Nanobody design against a ComGF family competence protein

The target was a ComGF family competence protein from an unclassified Virgibacillus, possibly a single domain of it.

Target sequence: MLKSISNQSDIHELSIQQFFQHLRNEVMQATDIRIVANKLLLESNGATVSFELYQELIRRQVNGLGHEIYVRGVKDFSLAPLSYGFQIIITSTEGDTFEKDIILYE

Starting nanobody, numbered sequentially along the chain: QVQLQESGGGSVQAGGSLKLSCAASGRTFSLYSMGWFRQAPGQDREFVATISSEGLKTYADSVKGRFTISRDNAKNTGYLQMNSLKPEDTAVYYCAAFDGIIVRNPSRVDYWGQGTQVTVSS

The two are predicted to dock like this:
């Protein structure tokens, strides 16, 4: 069964905002934060959690396993280090961009 | 491939100061984050401070307010200024380089130096 897509711009915004909120929560609990090969890697509770663009999906894995989908319809998932944290830029397949700065300053 | 060499270790009385240096050679130092870790006898290597390639600094709670990490990319050198030293700061201090924003787990460090001894007597 294929996922029904209606009001796709609204659905993308909601799912992307939920992803940003979830990601911020996971990042704040992580001991180590790395960007490697366009993946965000977080060390949390003895495990490596990753977020990556896989095909047109942002997926989460734990220790390289699993296929937990957080965002659909993603063309680009960009991660850039900043002097106070890092920036996430998501470009949807519809061409919309969504940005979030994750602040890690102590 | 990055090569790291620490210097500046030594013996000091409690309350004193030392400044450690880490000279890097090989690939461009500015592309890597760096840090300082330490290992006391019979203990695991532990996180002290990190500074990302973009300048984000983190510190272990035990050293906050007393230690300052810095880097000079033009000289391919990192530094750890250690003030108000305590006997529990006695350890071998290791320079670290890694590809990441924050690395506190020693198993995630990409390159290590050989270490420099710091001894703080009471």
């Amino acid at each position: 069964m294929l996922k029904s897509i209606s009001n796709q711009s609204d659905i993308h915004e909601l799912s992307i905002q939920q992803f940003f909120q979830h990601l911020r929560n996971e990042v704040m609990q992580a001991t180590d934060i790395r960007i490697v090969a366009n993946k965000l890697l977080l060390e949390s509770n003895g495990a490596t959690v990753s977020f990556e663009l896989y095909q047109e999906l942002i997926r989460r894995q734990v220790n390289g396993l699993g296929h937990e989908i957080y965002v659909r319809g993603v063309k680009d998932f960009s991660l850039a280090p900043l002097s106070y944290g890092f920036q996430i830029i998501i470009t949807s397949t519809e061409g919309d961009t969504f940005e979030k700065d994750i602040i890690l300053y102590e | 491939q990055v090569q790291l060499q620490e210097s500046g270790g030594g013996s000091v009385q409690a309350g004193g100061s030392l400044k450690l240096s880490c000279a890097a050679s090989g690939r461009t130092f500015s592309l890597y984050s760096m840090g300082w870790f330490r290992q006391a006898p019979g203990q695991d290597r532990e996180f002290v401070a990190t500074i990302s390639s973009e300048g984000l600094k983190t510190y272990a709670d035990s050293v906050k307010g007393r230690f300052t990490i810095s880097r000079d990319n033009a000289k391919n050198t990192g530094y750890l200024q250690m003030n108000s030293l305590k006997p529990e700061d006695t350890a071998v201090y290791y320079c670290a380089a890694f590809d990441g924003i924050i690395v506190r787990n020693p198993s995630r460090v990409d390159y290590w130096g050989q270490g420099t001894q710091v001894t703080v007597s009471s």

All structures and outcomes described here were computed, and none was measured in an experiment.

The predicted call for the first candidate, I102V, was that binding stayed about flat. In the binder's CDR3 loop, Ile102 had made a backbone-to-backbone hydrogen bond with target Ile33. Valine kept that bond, which needs no particular side chain, and also rested against Ile33. The extra contact brought no clear benefit, so the starting design remained the incumbent.

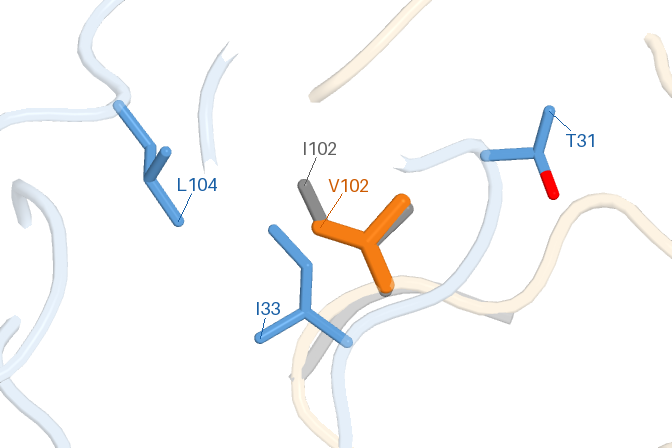
The I102V swap near target Thr31, Ile33 and Leu104, with the old side chain gray, the new one orange and target residues blue. In every panel, a dashed line is a polar contact in that particular model; the text follows the consensus of the predictions, so the two can differ.

Candidate I101V+I102K behaved in the model as a compromised binder and was dropped. Both CDR3 residues had hydrogen-bonded to the backbone of target Ile33, and Ile101 had also nestled against target Ile33, Ile35 and Phe86. The candidate could not be placed reliably on the target. A shorter hydrophobic side chain or the new charge beside it might have been responsible.

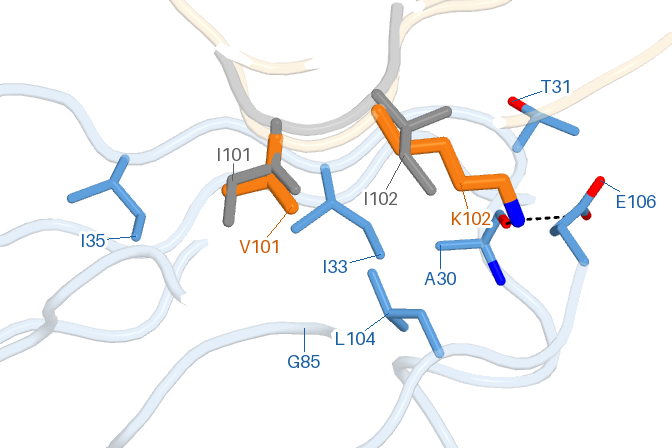
I101V+I102K, with target residues including Thr31, Ile33, Ile35 and Leu104.

The L31T swap raised predicted affinity, and this candidate became the incumbent. It put a small polar side chain in place of a hydrophobic one in CDR1. Neither leucine nor threonine touched the target consistently, so the contacts did not explain the gain.

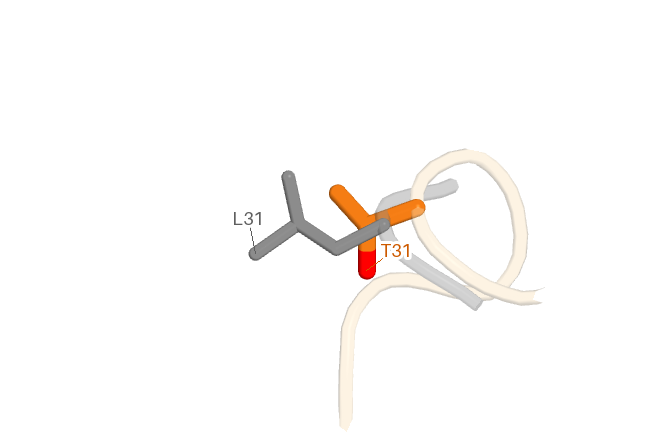
L31T, with no target residue close enough to be drawn.

Next came L56D+Y59W, a large predicted regression from the incumbent. In CDR2, Leu56 had lain against target Ser83, Tyr84 and Leu104, while Tyr59 had no lasting contact. No dependable complex emerged after the swaps. A carboxylate facing that largely hydrophobic surface was the more obvious suspect, although the pair alone could not clear the tryptophan.

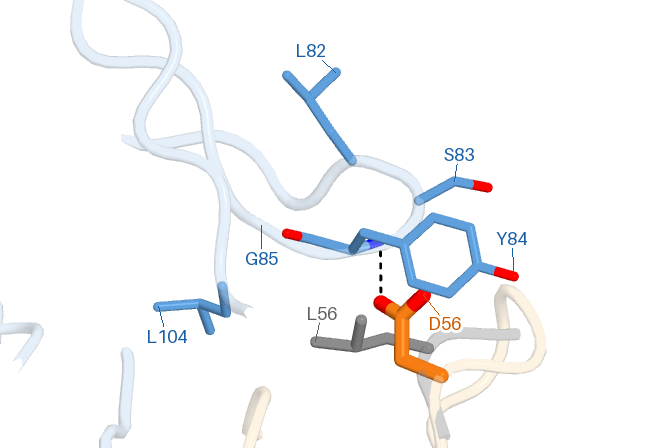
L56D beside target Ser83, Tyr84 and Leu104.

The modelled interaction with the target suffered badly with I101V alone. Valine preserved the backbone bond to target Ile33 and the side-chain contacts with Ile33 and Ile35, but no longer reached Phe86. The loss of a single carbon apparently left this hydrophobic site underfilled, which could also have contributed to the earlier I101V+I102K result.

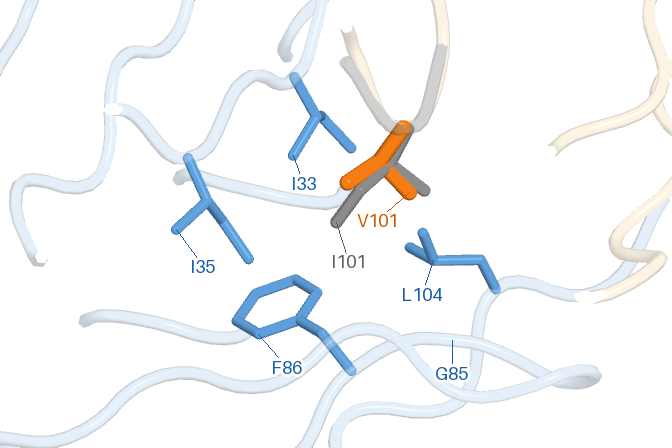
I101V among target Ile33, Ile35 and Phe86.

Set against the incumbent, G55Y+L56Y was predicted to be a much weaker binder. In CDR2, Gly55 had grazed target Ser83, whereas Tyr55 found no steady partner. Tyr56 met the same target residues as leucine had: Ser83, Tyr84 and Leu104. So small a change in contacts did not account for the drop. The loop may have needed glycine's backbone freedom, or the rings may have fitted poorly.

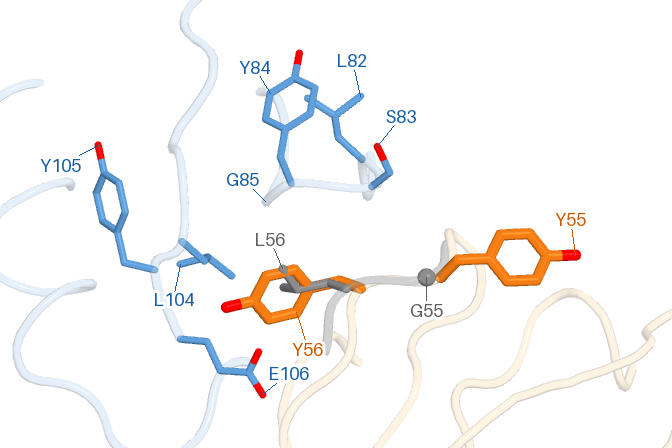
G55Y+L56Y near target Ser83, Tyr84 and Leu104.

For V103P+R108S, the predicted call was that binding went sharply down. In CDR3, Val103 had leaned on target Arg34. The binder's Arg108, though close to the like charge of Arg34, had formed a salt bridge with target Glu43 and a hydrogen bond with Thr48. The model found no convincing way to dock the candidate. Serine lacks arginine's charge and reach, and proline constrains the backbone, so either swap could have done the damage.

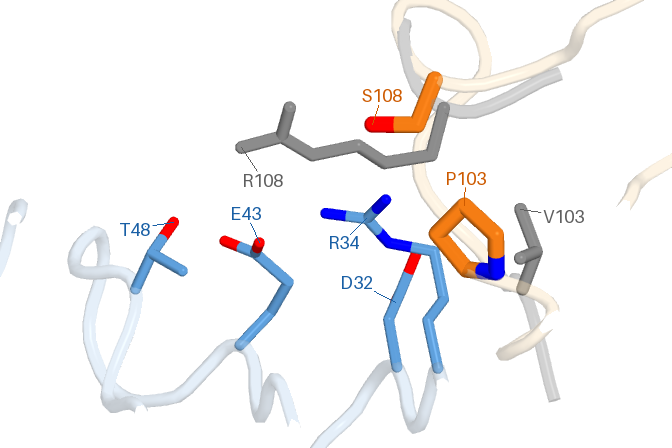
V103P+R108S laid onto the earlier design's pose, with target Asp32, Arg34, Glu43 and Thr48.

Candidate I101R behaved as a severely compromised binder in the predictions. It yielded no trustworthy arrangement on the target, where isoleucine had sat among target Ile33, Ile35 and Phe86. Burying a long, charged side chain among hydrophobic ones is costly, and that was the likely difficulty.

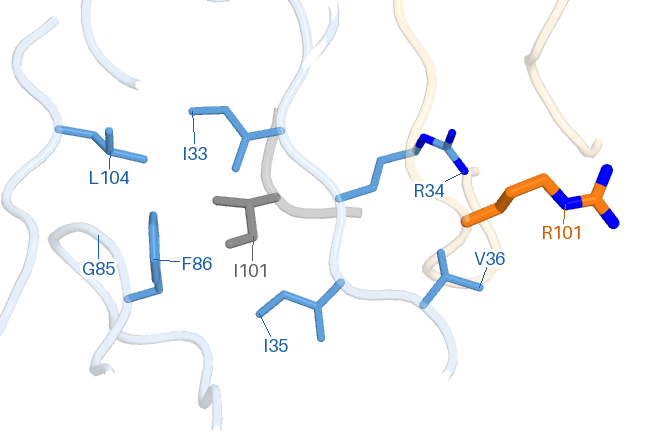
I101R laid onto the earlier design's pose, near target Ile33, Ile35 and Phe86.

The Y59M swap left predicted affinity essentially unchanged and was not kept. Tyr59 in CDR2 had made no persistent contact, and methionine only brushed target Glu106. The aromatic ring seemed dispensable at this edge of the interface.

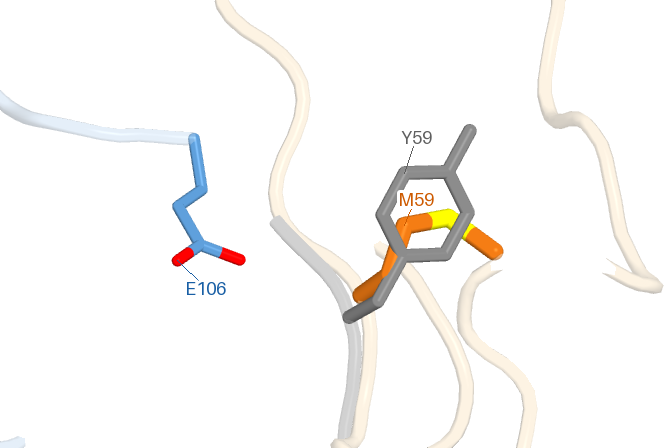
Y59M beside target Glu106.

Then came V103I, a predicted improvement that became the new incumbent, with L31T retained. Valine had touched only target Arg34, while isoleucine spanned both Asp32 and Arg34. The binder's Arg108 also gained close contact with Arg34. Charged side chains have hydrocarbon stems, and the added carbon probably covered more of them without giving up valine's branched shape.

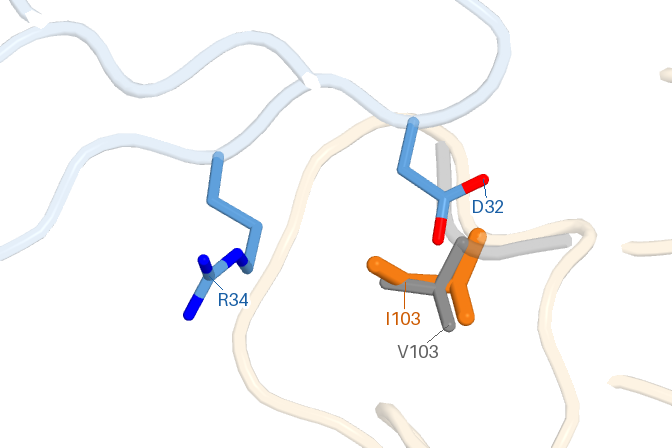
V103I against target Asp32 and Arg34.

With I101A, the predicted interaction suffered heavily, and the binder's position on the target became uncertain. Alanine's lone methyl group could hardly replace isoleucine's contacts with target Ile33, Ile35 and Phe86. Together with the valine result, this suggested that the site needed enough hydrophobic bulk to fill it.

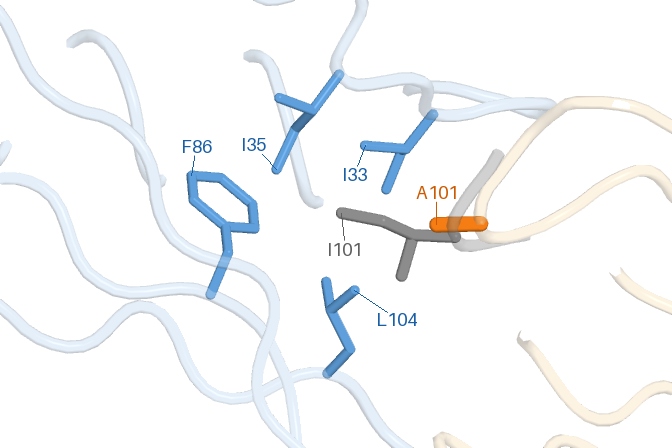
I101A near target Ile33, Ile35 and Phe86.

Compared with the incumbent, E54N+N105F was a far weaker binder in the model, with no well-defined bound structure. Glu54 in CDR2 had rested against target Pro81 and Leu82, and the backbone of Asn105 in CDR3 had hydrogen-bonded to target Asp32. The shorter residue at 54 may have lost contact, or the ring at 105 may have disturbed the loop. The two effects could not be separated.

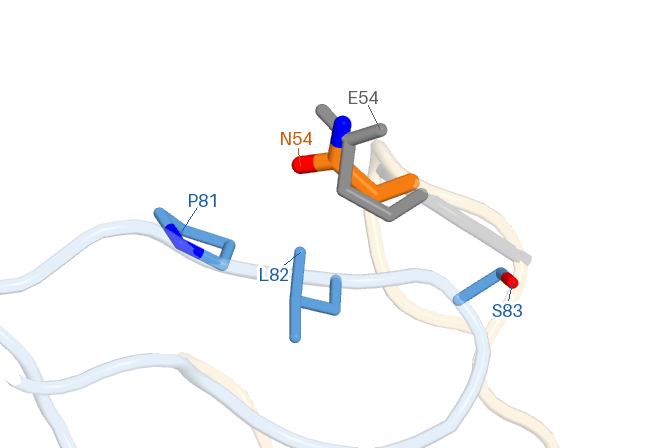
E54N near target Pro81, Leu82 and Ser83.

The call for Y59K was that predicted binding stayed level, and the incumbent stood. By this stage the binder's Tyr59 was in glancing contact with target Glu106. Lys59 made a hydrogen bond to that residue through its backbone, and the binder's Ile102 picked up contact with target Ile33. The positive charge formed no salt bridge with the glutamate, which may be why it brought no advantage.

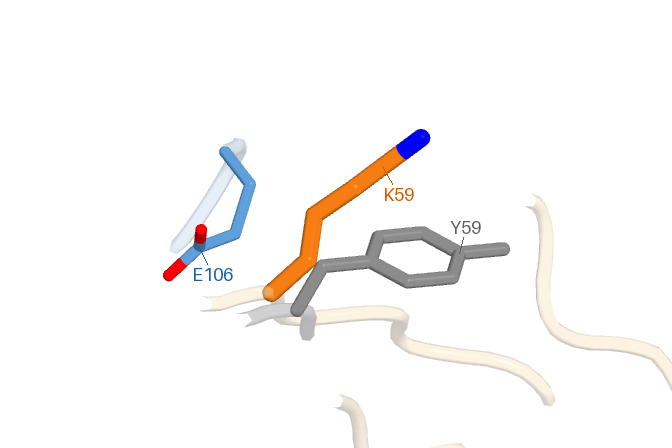
Y59K beside target Glu106.

Candidate G100E was modelled as a badly compromised binder. Gly100 in CDR3 had just skimmed target Ile33 and Arg34, and with glutamate the model could not settle on a complex. Pairing with Arg34 might have looked attractive, but there may have been no room for a side chain so close to the target's strand, or the loop may have needed a bend that glycine allows.

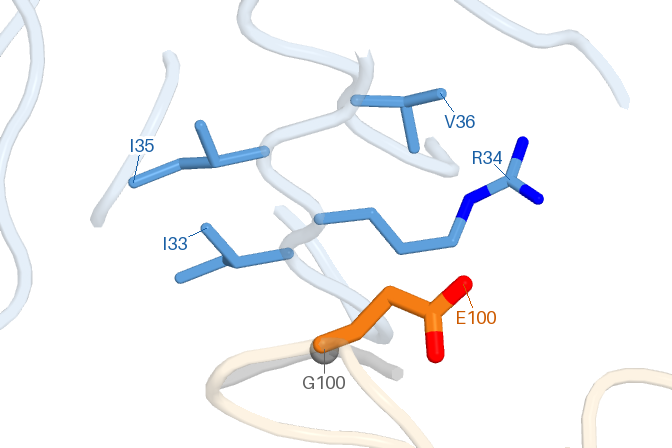
G100E near target Ile33, Arg34, Ile35 and Val36.

The Y59N+D99A pair lowered predicted affinity by a wide margin. The binder's Asn59 gained a hydrogen bond to target Glu106. In CDR3, Asp99 had lightly touched target Arg34 and Ile35, and alanine lost those contacts. Since position 59 had tolerated methionine and lysine, suspicion fell on the loss of Asp99, which may have shaped the loop or offset the charge of Arg34. Neither swap was tried alone.

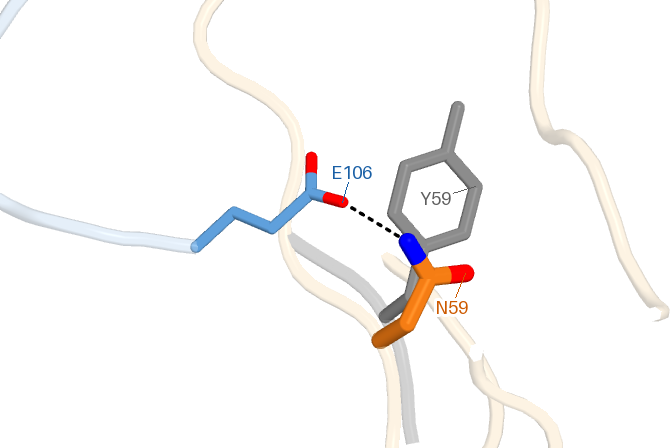
Y59N beside target Glu106.

N105G followed, and it was a steep predicted regression that left no credible docked structure. The binder's Asn105 had bonded to target Asp32 through its backbone, something glycine could in principle also do. The direct contact therefore did not explain the loss. Asparagine may have held CDR3 in a shape that neither flexible glycine nor, earlier, bulky phenylalanine could maintain.

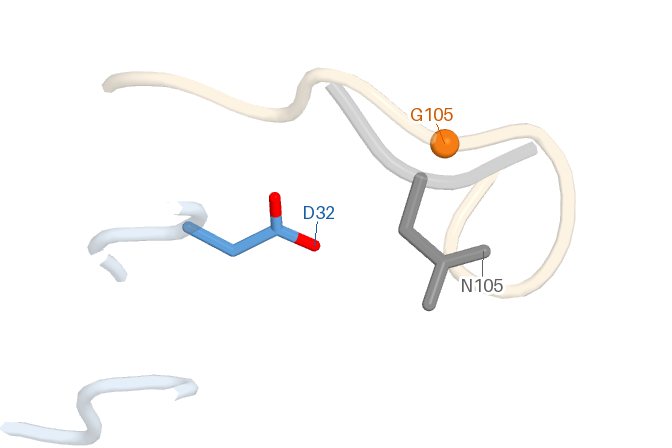
N105G near target Asp32.

The computed interaction suffered greatly with I103Y. Isoleucine had fitted against target Asp32 and Arg34, but the tyrosine candidate had no reliable placement. Although aromatic rings can stack against arginine, this position seemed to suit a compact aliphatic side chain. The gain from valine to isoleucine did not extend to a large ring.

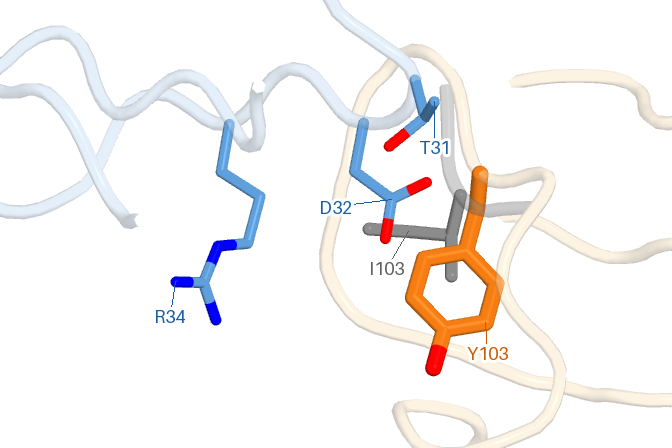
I103Y near target Thr31, Asp32 and Arg34.

Set against the incumbent, L56D on its own was predicted to bind far more weakly. Leucine's contacts with target Ser83, Tyr84 and Leu104 gave way to a complex the model could not resolve. Aspartate was thus enough to cause a large loss without Y59W, probably because a short, charged group was a poor cover for that hydrophobic patch.

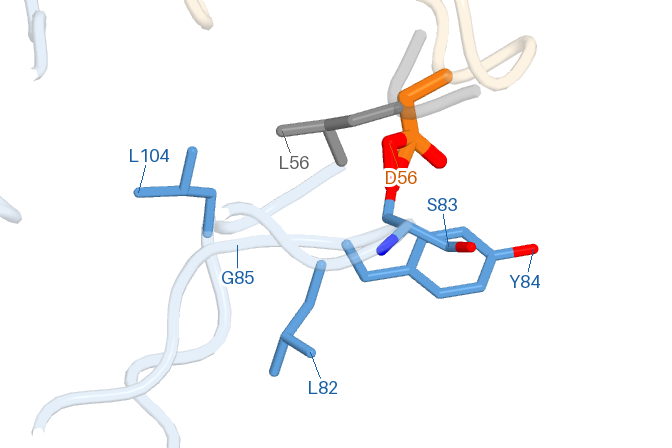
L56D facing target Ser83, Tyr84 and Leu104.

For S53A+I101L, the predicted call was that binding went up, and the candidate became the incumbent. Position 53 in CDR2 had no stable target contact as either serine or alanine. The binder's Leu101 kept the backbone bond to target Ile33 and the contacts with Ile33, Ile35 and Phe86, and it also reached Pro81. Leucine has isoleucine's size but branches farther from the backbone, so it may have filled the site better. An indirect contribution from Ala53 could not be excluded.

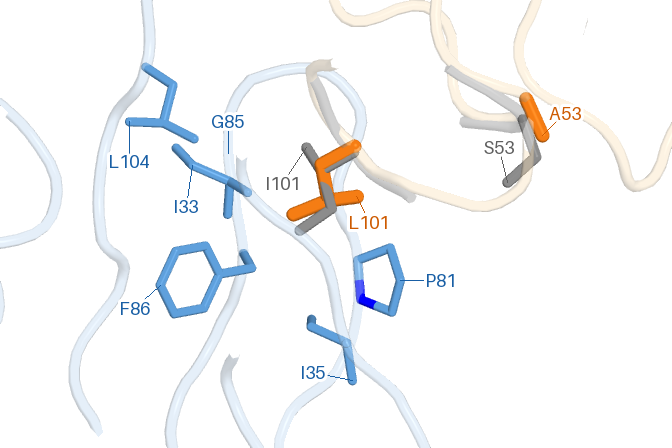
S53A+I101L, with target residues including Ile33, Ile35, Pro81 and Phe86.

That candidate was the best overall, carrying L31T+S53A+I101L+V103I. It was predicted to bind far better than the starting design, with a confidently modelled interface.

Final sequence: QVQLQESGGGSVQAGGSLKLSCAASGRTFSTYSMGWFRQAPGQDREFVATISAEGLKTYADSVKGRFTISRDNAKNTGYLQMNSLKPEDTAVYYCAAFDGLIIRNPSRVDYWGQGTQVTVSS

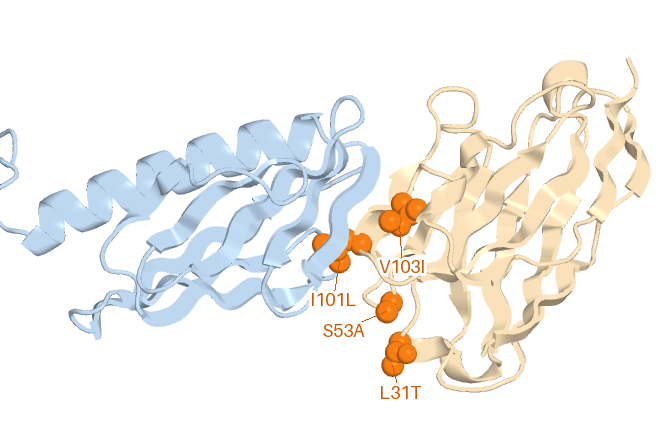
The whole final complex, with the target pale blue, the binder pale orange and the side chains that differ from the start as orange spheres.

Taken together, the predictions favored a binder whose CDR3 lay along the target strand around Asp32 and Ile33. The backbones of binder residues 101 and 102 bonded to target Ile33, and those of 104 and 105 to Asp32. Position 101 needed a hydrophobic side chain of leucine or isoleucine size for the site lined by target Ile33, Ile35, Pro81 and Phe86. Position 103 did best with isoleucine against target Asp32 and Arg34. In CDR2, the favored arrangement had Leu56 covering target Ser83, Tyr84 and Leu104, and Glu54 against Pro81 and Leu82.

Salt bridges completed the modelled interface, from binder Lys64 and Arg104 to target Glu106 and from binder Arg108 to target Glu43. None was tested in isolation. Binder position 59 tolerated methionine and lysine, and 102 tolerated valine, while Thr31 helped the binder without directly touching the target.

The predictions argued against a smaller or positively charged residue at binder position 101, aspartate at 56, glutamate at 100, tyrosine at 103 and glycine at 105. Glu54, Gly55, Asp99 and Arg108 of the binder were changed only in pairs that fared much worse, so keeping them was the cautious choice. Overall, the model favored small refinements of hydrophobic fit that left the backbone pairing intact.